Student: The target is an FBD domain-containing protein from Brassicaceae: MENLFEAQITLLVCDQQIKRVRAPNNELLEDDVVRHFGNLVKLINGIKNVTRLRFNADTLEVLSLCCESMPVFNNLKFLYIKSDKSRGWQATPFLLRNCPHLEYLIIEGLVHHLTDKCGDACDCIYRKDKGRSLRSCPVNVIVILAFRGTMKEMNMIEHFLDYFPCLKNIKIFIEKNGDPELRSDPEVWESVVGMIEEFNEMYSCDVQLLMK

The starting design is a 65-residue minibinder: SGFKAKLELIREFRDPETGELVPEKEEFTANLDFGSEDSEKKIDRILSIIKYPNKYYGKKINLDN

Computed backbone of the complex, before any changes:
């Protein structure tokens, strides 16, 4: 009898606690950071056998505390992450290399706070070992939601195309009432469409721009 | 102090009569201070409920009381 198919974890972490998560070894560290780590690891291990997993941006930031204790998600086929410009992606490389059967990656917002861990799962900072965690991830389909049409986003998409070895399709969804820059500037729109056409010429992966 | 959490779980139960998977949403809400002993007990309770799903089929579960 199957029990747990999907888990969605929504942490609500105030900015004061985000500072503590980001600086675990500073002089303001207390025993509660250690307990946060242990309790979070226990919770994540309890859901490691789900087929579908959903994390909000605050959860993704807090997972940075347990990256080296990240379990293997042996049954995971669908991973959904919601991003925010004020929250980091430090856990993303560790998640992706621990999902040996991943088929779908859904990213709501190709934005995040810059950290020293950028350059593996994203192309924000130069790294010698770019894309190392992506190379081990078998994902076939990436869905990008809340696409704004920025050059940063296009660079991240190219990063995915370069490093995910099994990637067959990228579906990019533009919000109907989305970024005014993309909707109000035909030169930005034409640039994005042109880059997608170039991607479809250069890569075997099918890249689609969709309105919804 | 600590973290506040809302955990939403979706379970699939195999109907013993038809053999079909029937999806049911299980919602767990709690104020979890991940740094407290109380939050550790709430997490242990969530993990126990995951282990024994038929006891809580289709229920909303508030862990603060």
């Amino acid at each position: 009898m199957e029990n747990l198919f999907e888990a969605q974890i929504t942490l609500l972490v105030c900015d004061q606690q985000i500072k503590r998560v980001r600086a675990p070894n500073n002089e303001l560290l207390e025993d509660d950071v250690v307990r946060h780590f242990g309790n979070l690891v226990k919770l994540i291990n309890g859901i490691k056998n789900v087929t579908r997993l959903r994390f909000n941006a605050d959860t993704l930031e807090v997972l940075s505390l347990c990256c080296e204790s990240m379990p293997v998600f042996n049954n995971l086929k669908f991973l959904y992450i919601k991003s925010d410009k004020s929250r980091g992606w430090q856990a993303t490389p560790f998640l992706l290399r621990n999902c040996p059967h991943l088929e779908y990656l859904i990213i709501e917002g190709l934005v995040h706070h810059l950290t020293d861990k950028c350059g593996d799962a994203c192309d924000c900072i130069y790294r010698k070992d770019k894309g190392r965690s992506l190379r081990s991830c078998p994902v076939n389909v990436i869905v990008i939601l809340a696409f704004r049409g920025t050059m940063k986003e296009m660079n991240m998409i190219e990063h995915f195309l370069d490093y995910f070895p099994c990637l067959k399709n990228i579906k990019i969804f533009i919000e109907k009432n989305g970024d005014p820059e993309l909707r109000s500037d035909p030169e930005v729109w034409e640039s994005v469409v042109g880059m997608i056409e170039e991607f479809n010429e250069m890569y075997s992966c099918d890249v689609q721009l969709l309105m919804k | 102090s600590g973290f506040k959490a809302k955990l939403e779980l979706i379970r699939e139960f195999r109907d013993p009569e038809t053999g079909e998977l029937v999806p049911e949403k299980e919602e767990f809400t709690a104020n979890l201070d991940f740094g407290s002993e109380d939050s550790e007990k709430k997490i242990d309770r969530i993990l126990s409920i995951i282990k024994y799903p038929n006891k809580y089929y289709g229920k909303k579960i508030n862990l603060d009381n």

Where do they meet?

Tutor: The binder's first strand pairs with a target strand through backbone hydrogen bonds, while its helix rests against target Asn39, Lys42, Leu43 and Gly46. All structures and binding effects here are computed predictions, not experimental findings.

Student: Binder Glu12 contacts target Asn3 and Phe5, and Asp44 salt-bridges target Lys42. Give me a call on E12R+D44E: keep, cut, or indifferent?

Tutor: Keep; predicted binding improves, making this the incumbent, the design to build on and beat. Arg12 salt-bridges target Glu6, Glu44 retains the Lys42 bridge, and the strand pairing shifts. Neither substitution earns the credit alone.

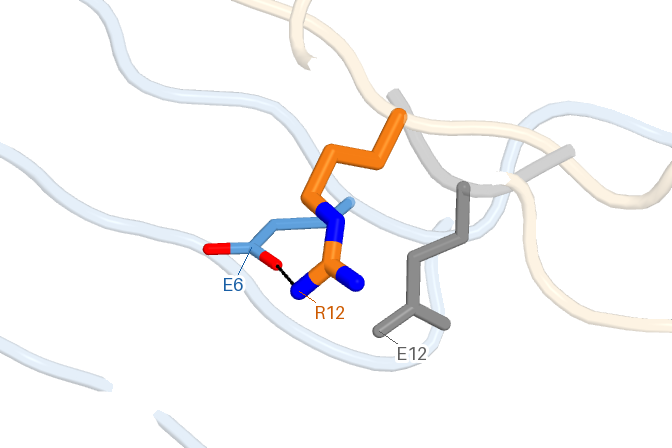
E12R beside target Glu6, with the old binder overlaid on the new pose, the old side chain gray, the new orange and target residues blue. Each close-up shows one of several predicted models, with close polar atoms joined by dashes; a bond that most other predictions lack is treated as absent in the text.

Student: Binder Gly2 hydrogen-bonds to target Arg20, and Arg12 to Phe5 and Glu6. Could G2A+R12K give a tighter hold?

Tutor: No, a looser hold is predicted. Ala2 has no steady contact, Lys12 merely rests on target Phe5, and the pairing shifts again. Either substitution could be responsible.

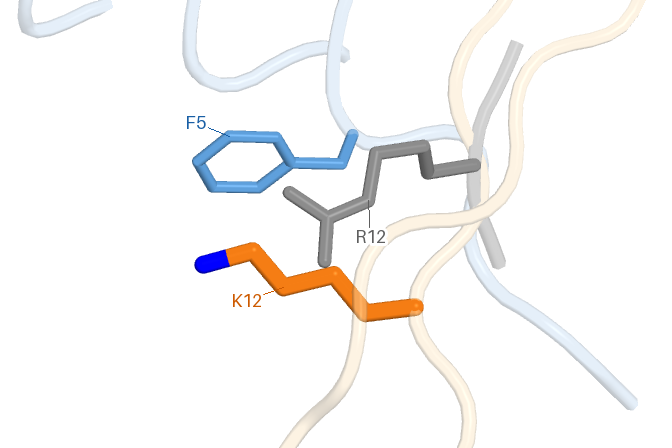
R12K beside target Phe5.

Student: Binder Glu26, on the second strand, has no steady target contact. Is binding preserved with E26I?

Tutor: Preserved and greatly improved, by prediction; this becomes the incumbent. Ile26 also lacks steady contact, but the pose shifts, pairing binder Lys4 and Lys6 with target Leu12 and Thr10. Isoleucine favors strands, so it may stabilize the binder's sheet.

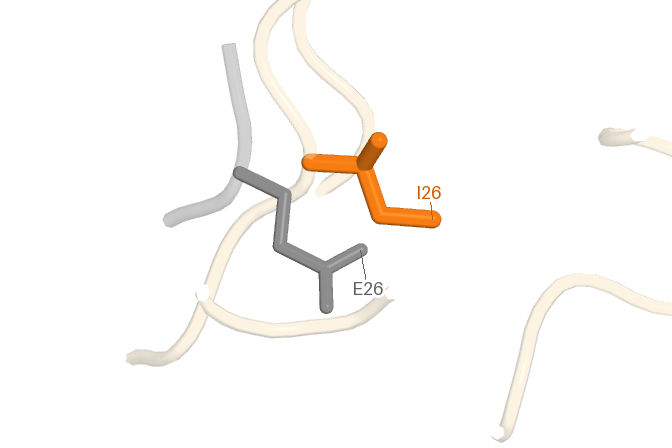
E26I, with no target residue close enough to draw.

Student: Binder Phe3 nestles against target Val13, Gln17 and Val62. Might F3L bind more poorly?

Tutor: No; predicted binding is similar, and the incumbent stays. Leu3 reaches only Val13, suggesting the ring's other contacts are dispensable.

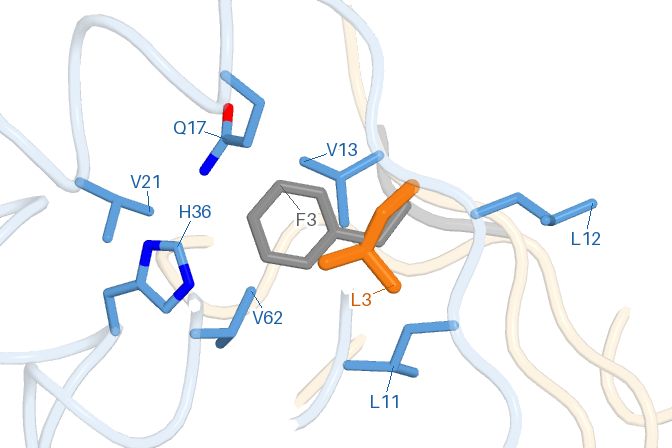
F3L among target Val13, Gln17 and Val62.

Student: Binder Lys6 pairs with target Thr10. Could you tell me whether F3L+K6S, which also replaces that ring, improves affinity?

Tutor: No, predicted affinity drops. Leu3 again touches only Val13, and Ser6 keeps the backbone bond. Since F3L alone is neutral, suspicion falls on serine, which may support the strand less well.

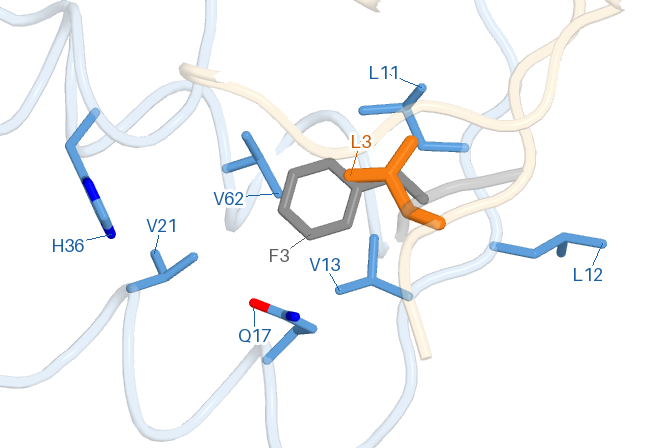
F3L near target Leu11, Val13 and Gln17.

Student: Binder Phe34, in a loop, leans on target His36 and hydrogen-bonds to Asn39. Assess whether F34L is likely to gain or lose affinity.

Tutor: Likely neither; computed affinity holds, and the incumbent stays. Leu34 loses the bond but still meets His36, so a smaller hydrophobic residue seems sufficient.

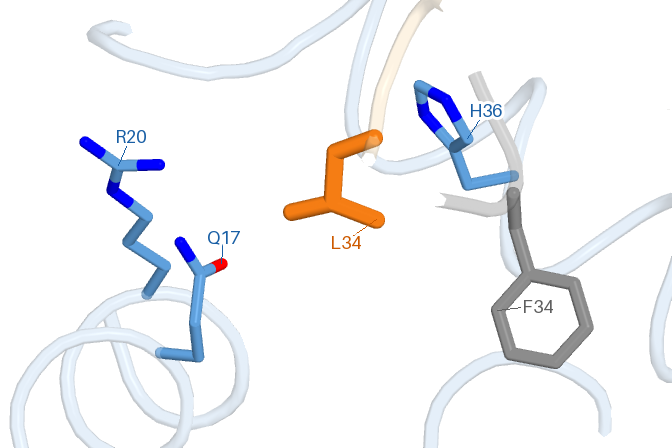
F34L with target Gln17, Arg20 and His36.

Student: Binder Tyr52, in the loop after the helix, lies against target Met1 and Glu2. Your call on Y52F?

Tutor: Indifferent; predicted binding is flat, so it isn't adopted. Phe52 keeps both contacts, suggesting the hydroxyl adds little.

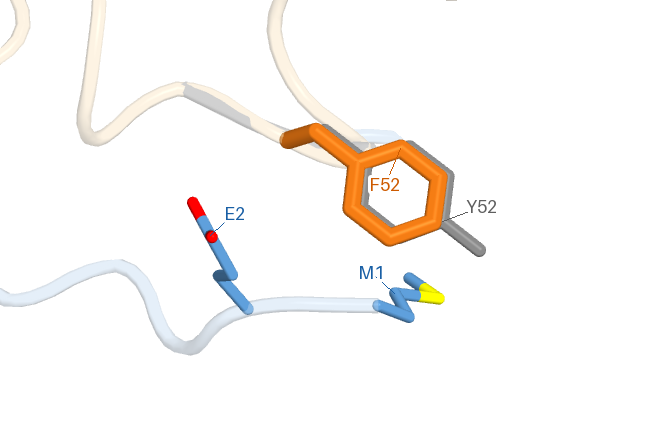
Y52F beside target Met1 and Glu2.

Student: Binder Ile43, in the helix, only grazes target Asn39 and Leu43. Could I43Q tighten the hold?

Tutor: No, the modelled hold is far looser. Gln43 hydrogen-bonds to target His36, but the pose shifts and binder Phe34 and Gly35 lose backbone bonds. A polar side chain may disrupt hydrophobic packing that positions the helix.

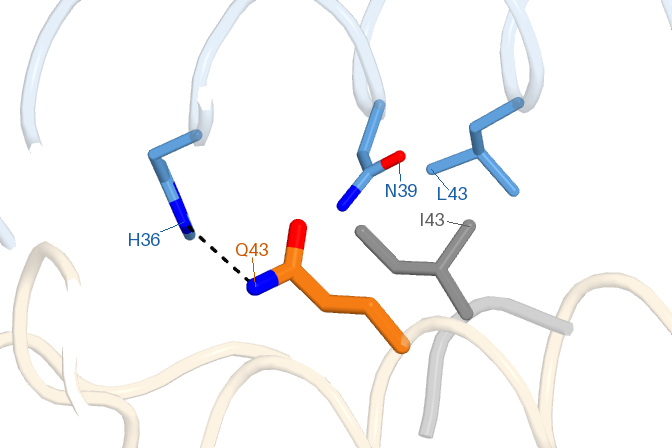
I43Q with target His36, Asn39 and Leu43.

Student: Binder Leu7 touches target Ile9, and Leu9 touches target Leu4 and Ala7. Does L7R+L9F preserve binding?

Tutor: No, predicted binding is reduced. Neither new residue makes steady contact, strand bonds are lost, and the binder shifts toward target Arg52, Phe78 and Ile106. Charge, bulk or both probably fit this hydrophobic stretch poorly.

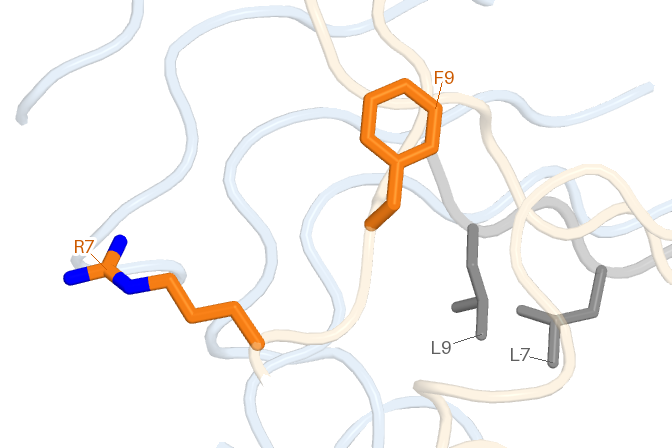
L7R+L9F, with no target residue close enough to draw.

Student: Binder Lys4 pairs with target Leu12, while Lys51 meets target Met1 and Glu2. Might K4R+K51R bind more poorly?

Tutor: No; similar binding is expected, leaving the incumbent in place. Arg51 loses the Met1 contact, but both arginines preserve the charge and backbone bonds, which may explain the tolerance.

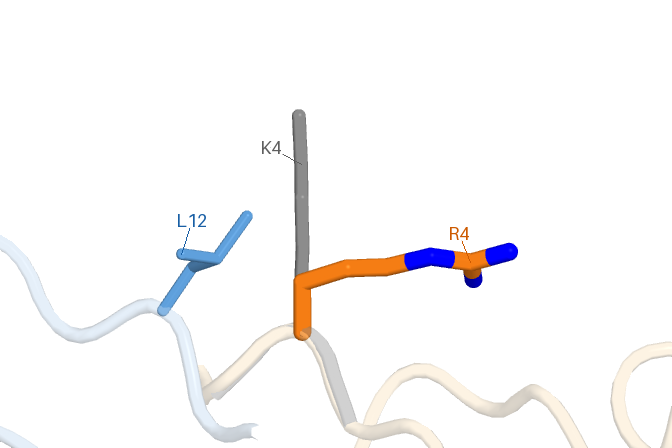
K4R beside target Leu12.

Student: In the binder's helix, Leu47 touches target Lys42, and Ile50 touches target Leu4 and Gly46. Does L47F+I50V improve affinity?

Tutor: No, predicted affinity is steady, so neither is adopted. Phe47 reaches target Met1, Leu4, Leu43, Gly46 and Ile47, while Val50 keeps only Leu4. Losses there and elsewhere may offset the ring's broader packing.

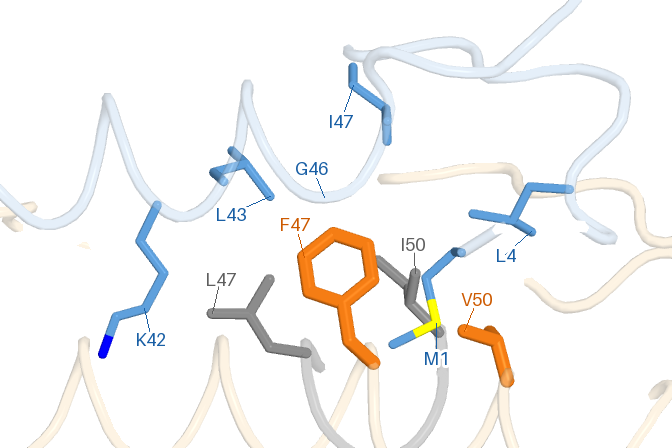
L47F+I50V among target Leu4, Lys42, Leu43 and Gly46.

Student: Binder Thr29 has no steady contact, while loop residue Asn54 hydrogen-bonds to target Glu2. Is T29I+N54D likely to gain or lose affinity?

Tutor: It is predicted to lose a great deal. Neither new residue holds the target, and binder Lys51 and Tyr52 lose contacts too. Aspartate may repel Glu2 and dislodge the loop, though T29I could contribute.

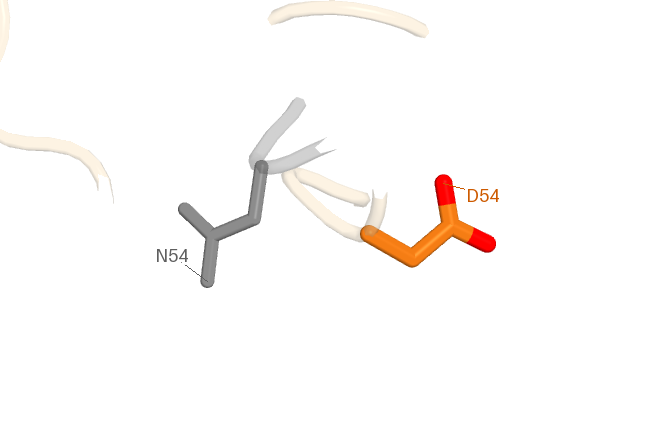
N54D, with no target residue close enough to draw.

Student: Binder Glu8 pairs with target Gln8, and Ser39, in the helix, has no steady contact. Keep, cut, or indifferent on E8K+S39T?

Tutor: Cut; predicted binding worsens sharply. Lys8 keeps the pairing, Thr39 brushes target Asn39, and binder Lys51 and Tyr52 lose contacts with target Glu2. These changes don't readily explain so large a drop.

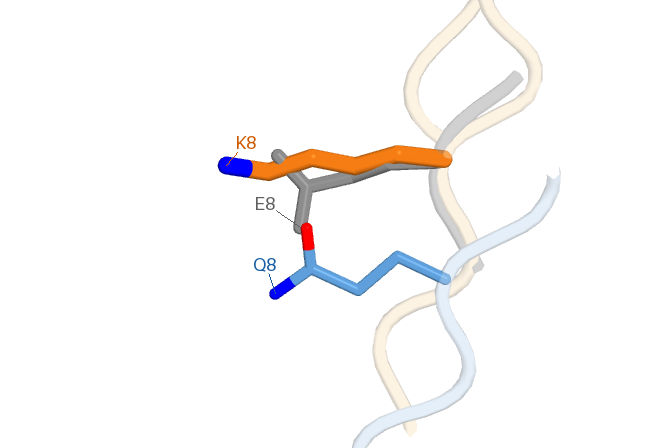
E8K beside target Gln8.

Student: Binder Phe3 sits against target Val13, Gln17 and Val62, and Lys51 against Met1 and Glu2. Could F3Y+K51H hold tighter?

Tutor: No, the modelled hold stays similar, and the incumbent remains. Tyr3 touches target Leu11 and Val13 and hydrogen-bonds to His36, apparently an even trade. His51 keeps lysine's contacts.

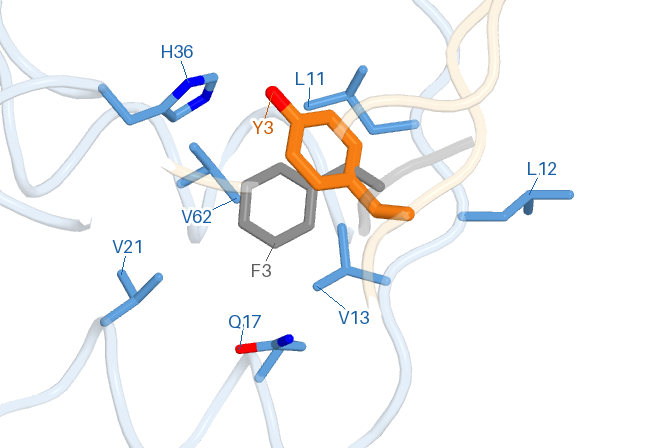
F3Y among target Leu11, Val13 and His36.

Student: Binder Lys6 bonds to target Thr10, and Asn54 to target Glu2. Is binding preserved with K6S+N54K?

Tutor: No, it's greatly reduced in the prediction. Ser6 stays paired, but binder Lys54, Lys51 and Tyr52 lose contacts with Glu2. Even a positive charge fails to engage it, so asparagine's shape and hydrogen bonding may matter most, although K6S probably shares the blame.

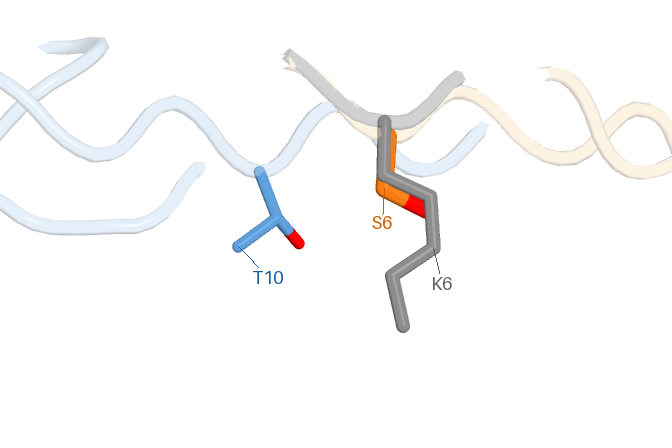
K6S beside target Thr10.

Student: Binder Phe3 occupies the patch around target Val13, and Glu40 touches target Asn39. Might F3Y+E40K bind more poorly?

Tutor: No; binding is expected to match the incumbent, which stays. Tyr3 meets target Leu11 and Val13, and Lys40 skims Asn39. The charge at binder position 40 seems unimportant.

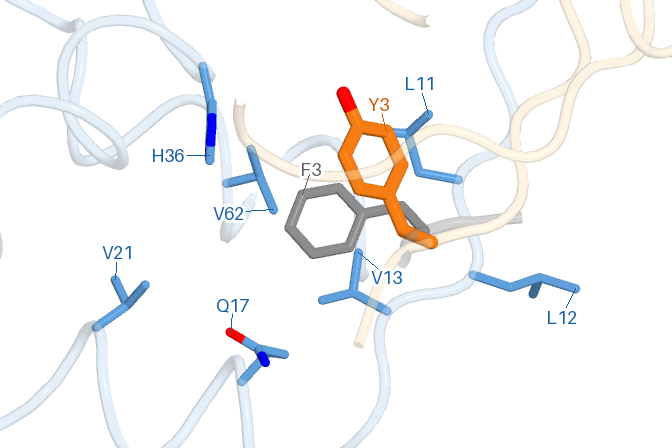
F3Y near target Leu11, Val13 and Gln17.

Student: Binder Lys6 pairs with target Thr10, and Pro53 rests on target Glu2 and Leu4. Tell me whether K6W+P53H improves affinity.

Tutor: No, computed affinity drops. Trp6 stays paired, but His53 only grazes target Phe5, and its neighbors lose contacts. Proline's rigidity may shape the loop, though tryptophan's effect can't be separated.

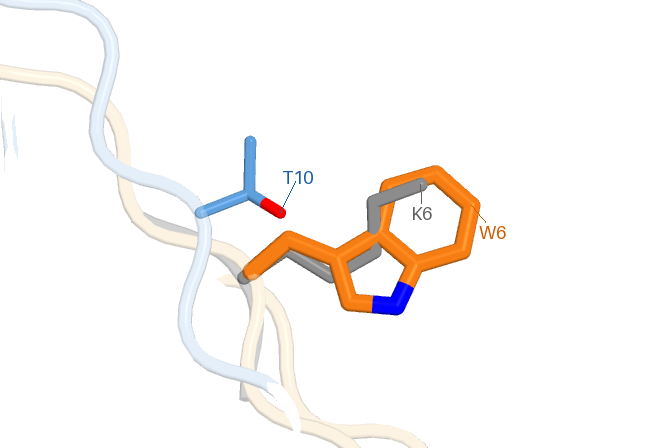
K6W beside target Thr10.

Student: Binder Arg12 salt-bridges target Glu6, and Tyr52 covers target Met1 and Glu2. Assess whether R12A+Y52E gains or loses affinity.

Tutor: Likely neither; predicted affinity holds, and the incumbent stays. Ala12 has no steady contact, Glu52 hardly reaches Glu2, and binder Lys51 and Asn54 lose hydrogen bonding to it. Those particular bonds and the salt bridge appear dispensable.

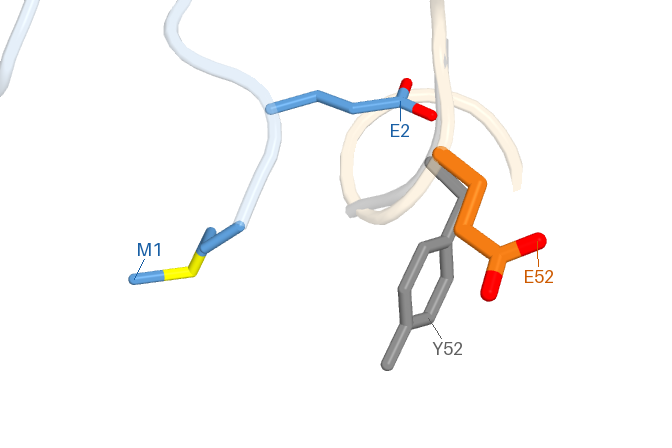
Y52E beside target Met1 and Glu2.

Student: Which design ranks best overall?

Tutor: E12R+E26I+D44E, predicted to bind far better than the start, with a confidently modelled interface: SGFKAKLELIRRFRDPETGELVPEKIEFTANLDFGSEDSEKKIERILSIIKYPNKYYGKKINLDN

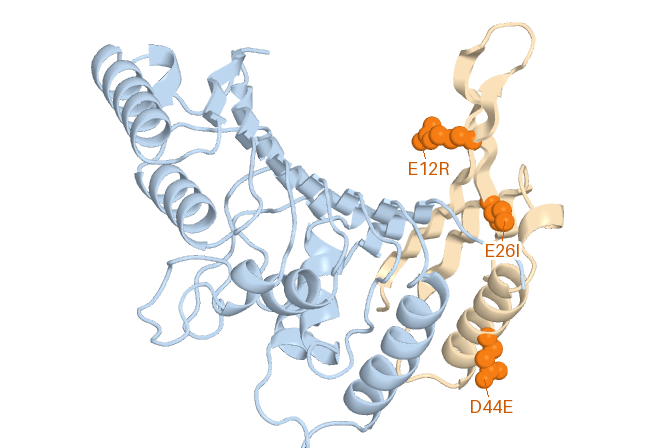
The final complex, with the target pale blue, the binder pale orange and side chains that differ from the start as orange spheres.

Student: What does this target want from a binder?

Tutor: The predictions favor a strand whose positions 4, 6, 8 and 10 pair with target Leu12, Thr10, Gln8 and Glu6. Hydrophobic Leu7 and Leu9 line that binder strand, and designs retaining Lys6 and Glu8 fare better, even though their bonds use the backbone. Binder Ile26 and Ile43 are also favored, probably as structural support, along with Pro53 and Asn54 against the target's N-terminus.

Binder position 3 accepts phenylalanine, leucine or tyrosine, and positions 34, 40, 51 and 52 tolerate the substitutions tried. The predictions argue against glutamine at 43 and, less certainly because the substitutions come in pairs, against a charge at 54 or added charge and bulk at 7 and 9.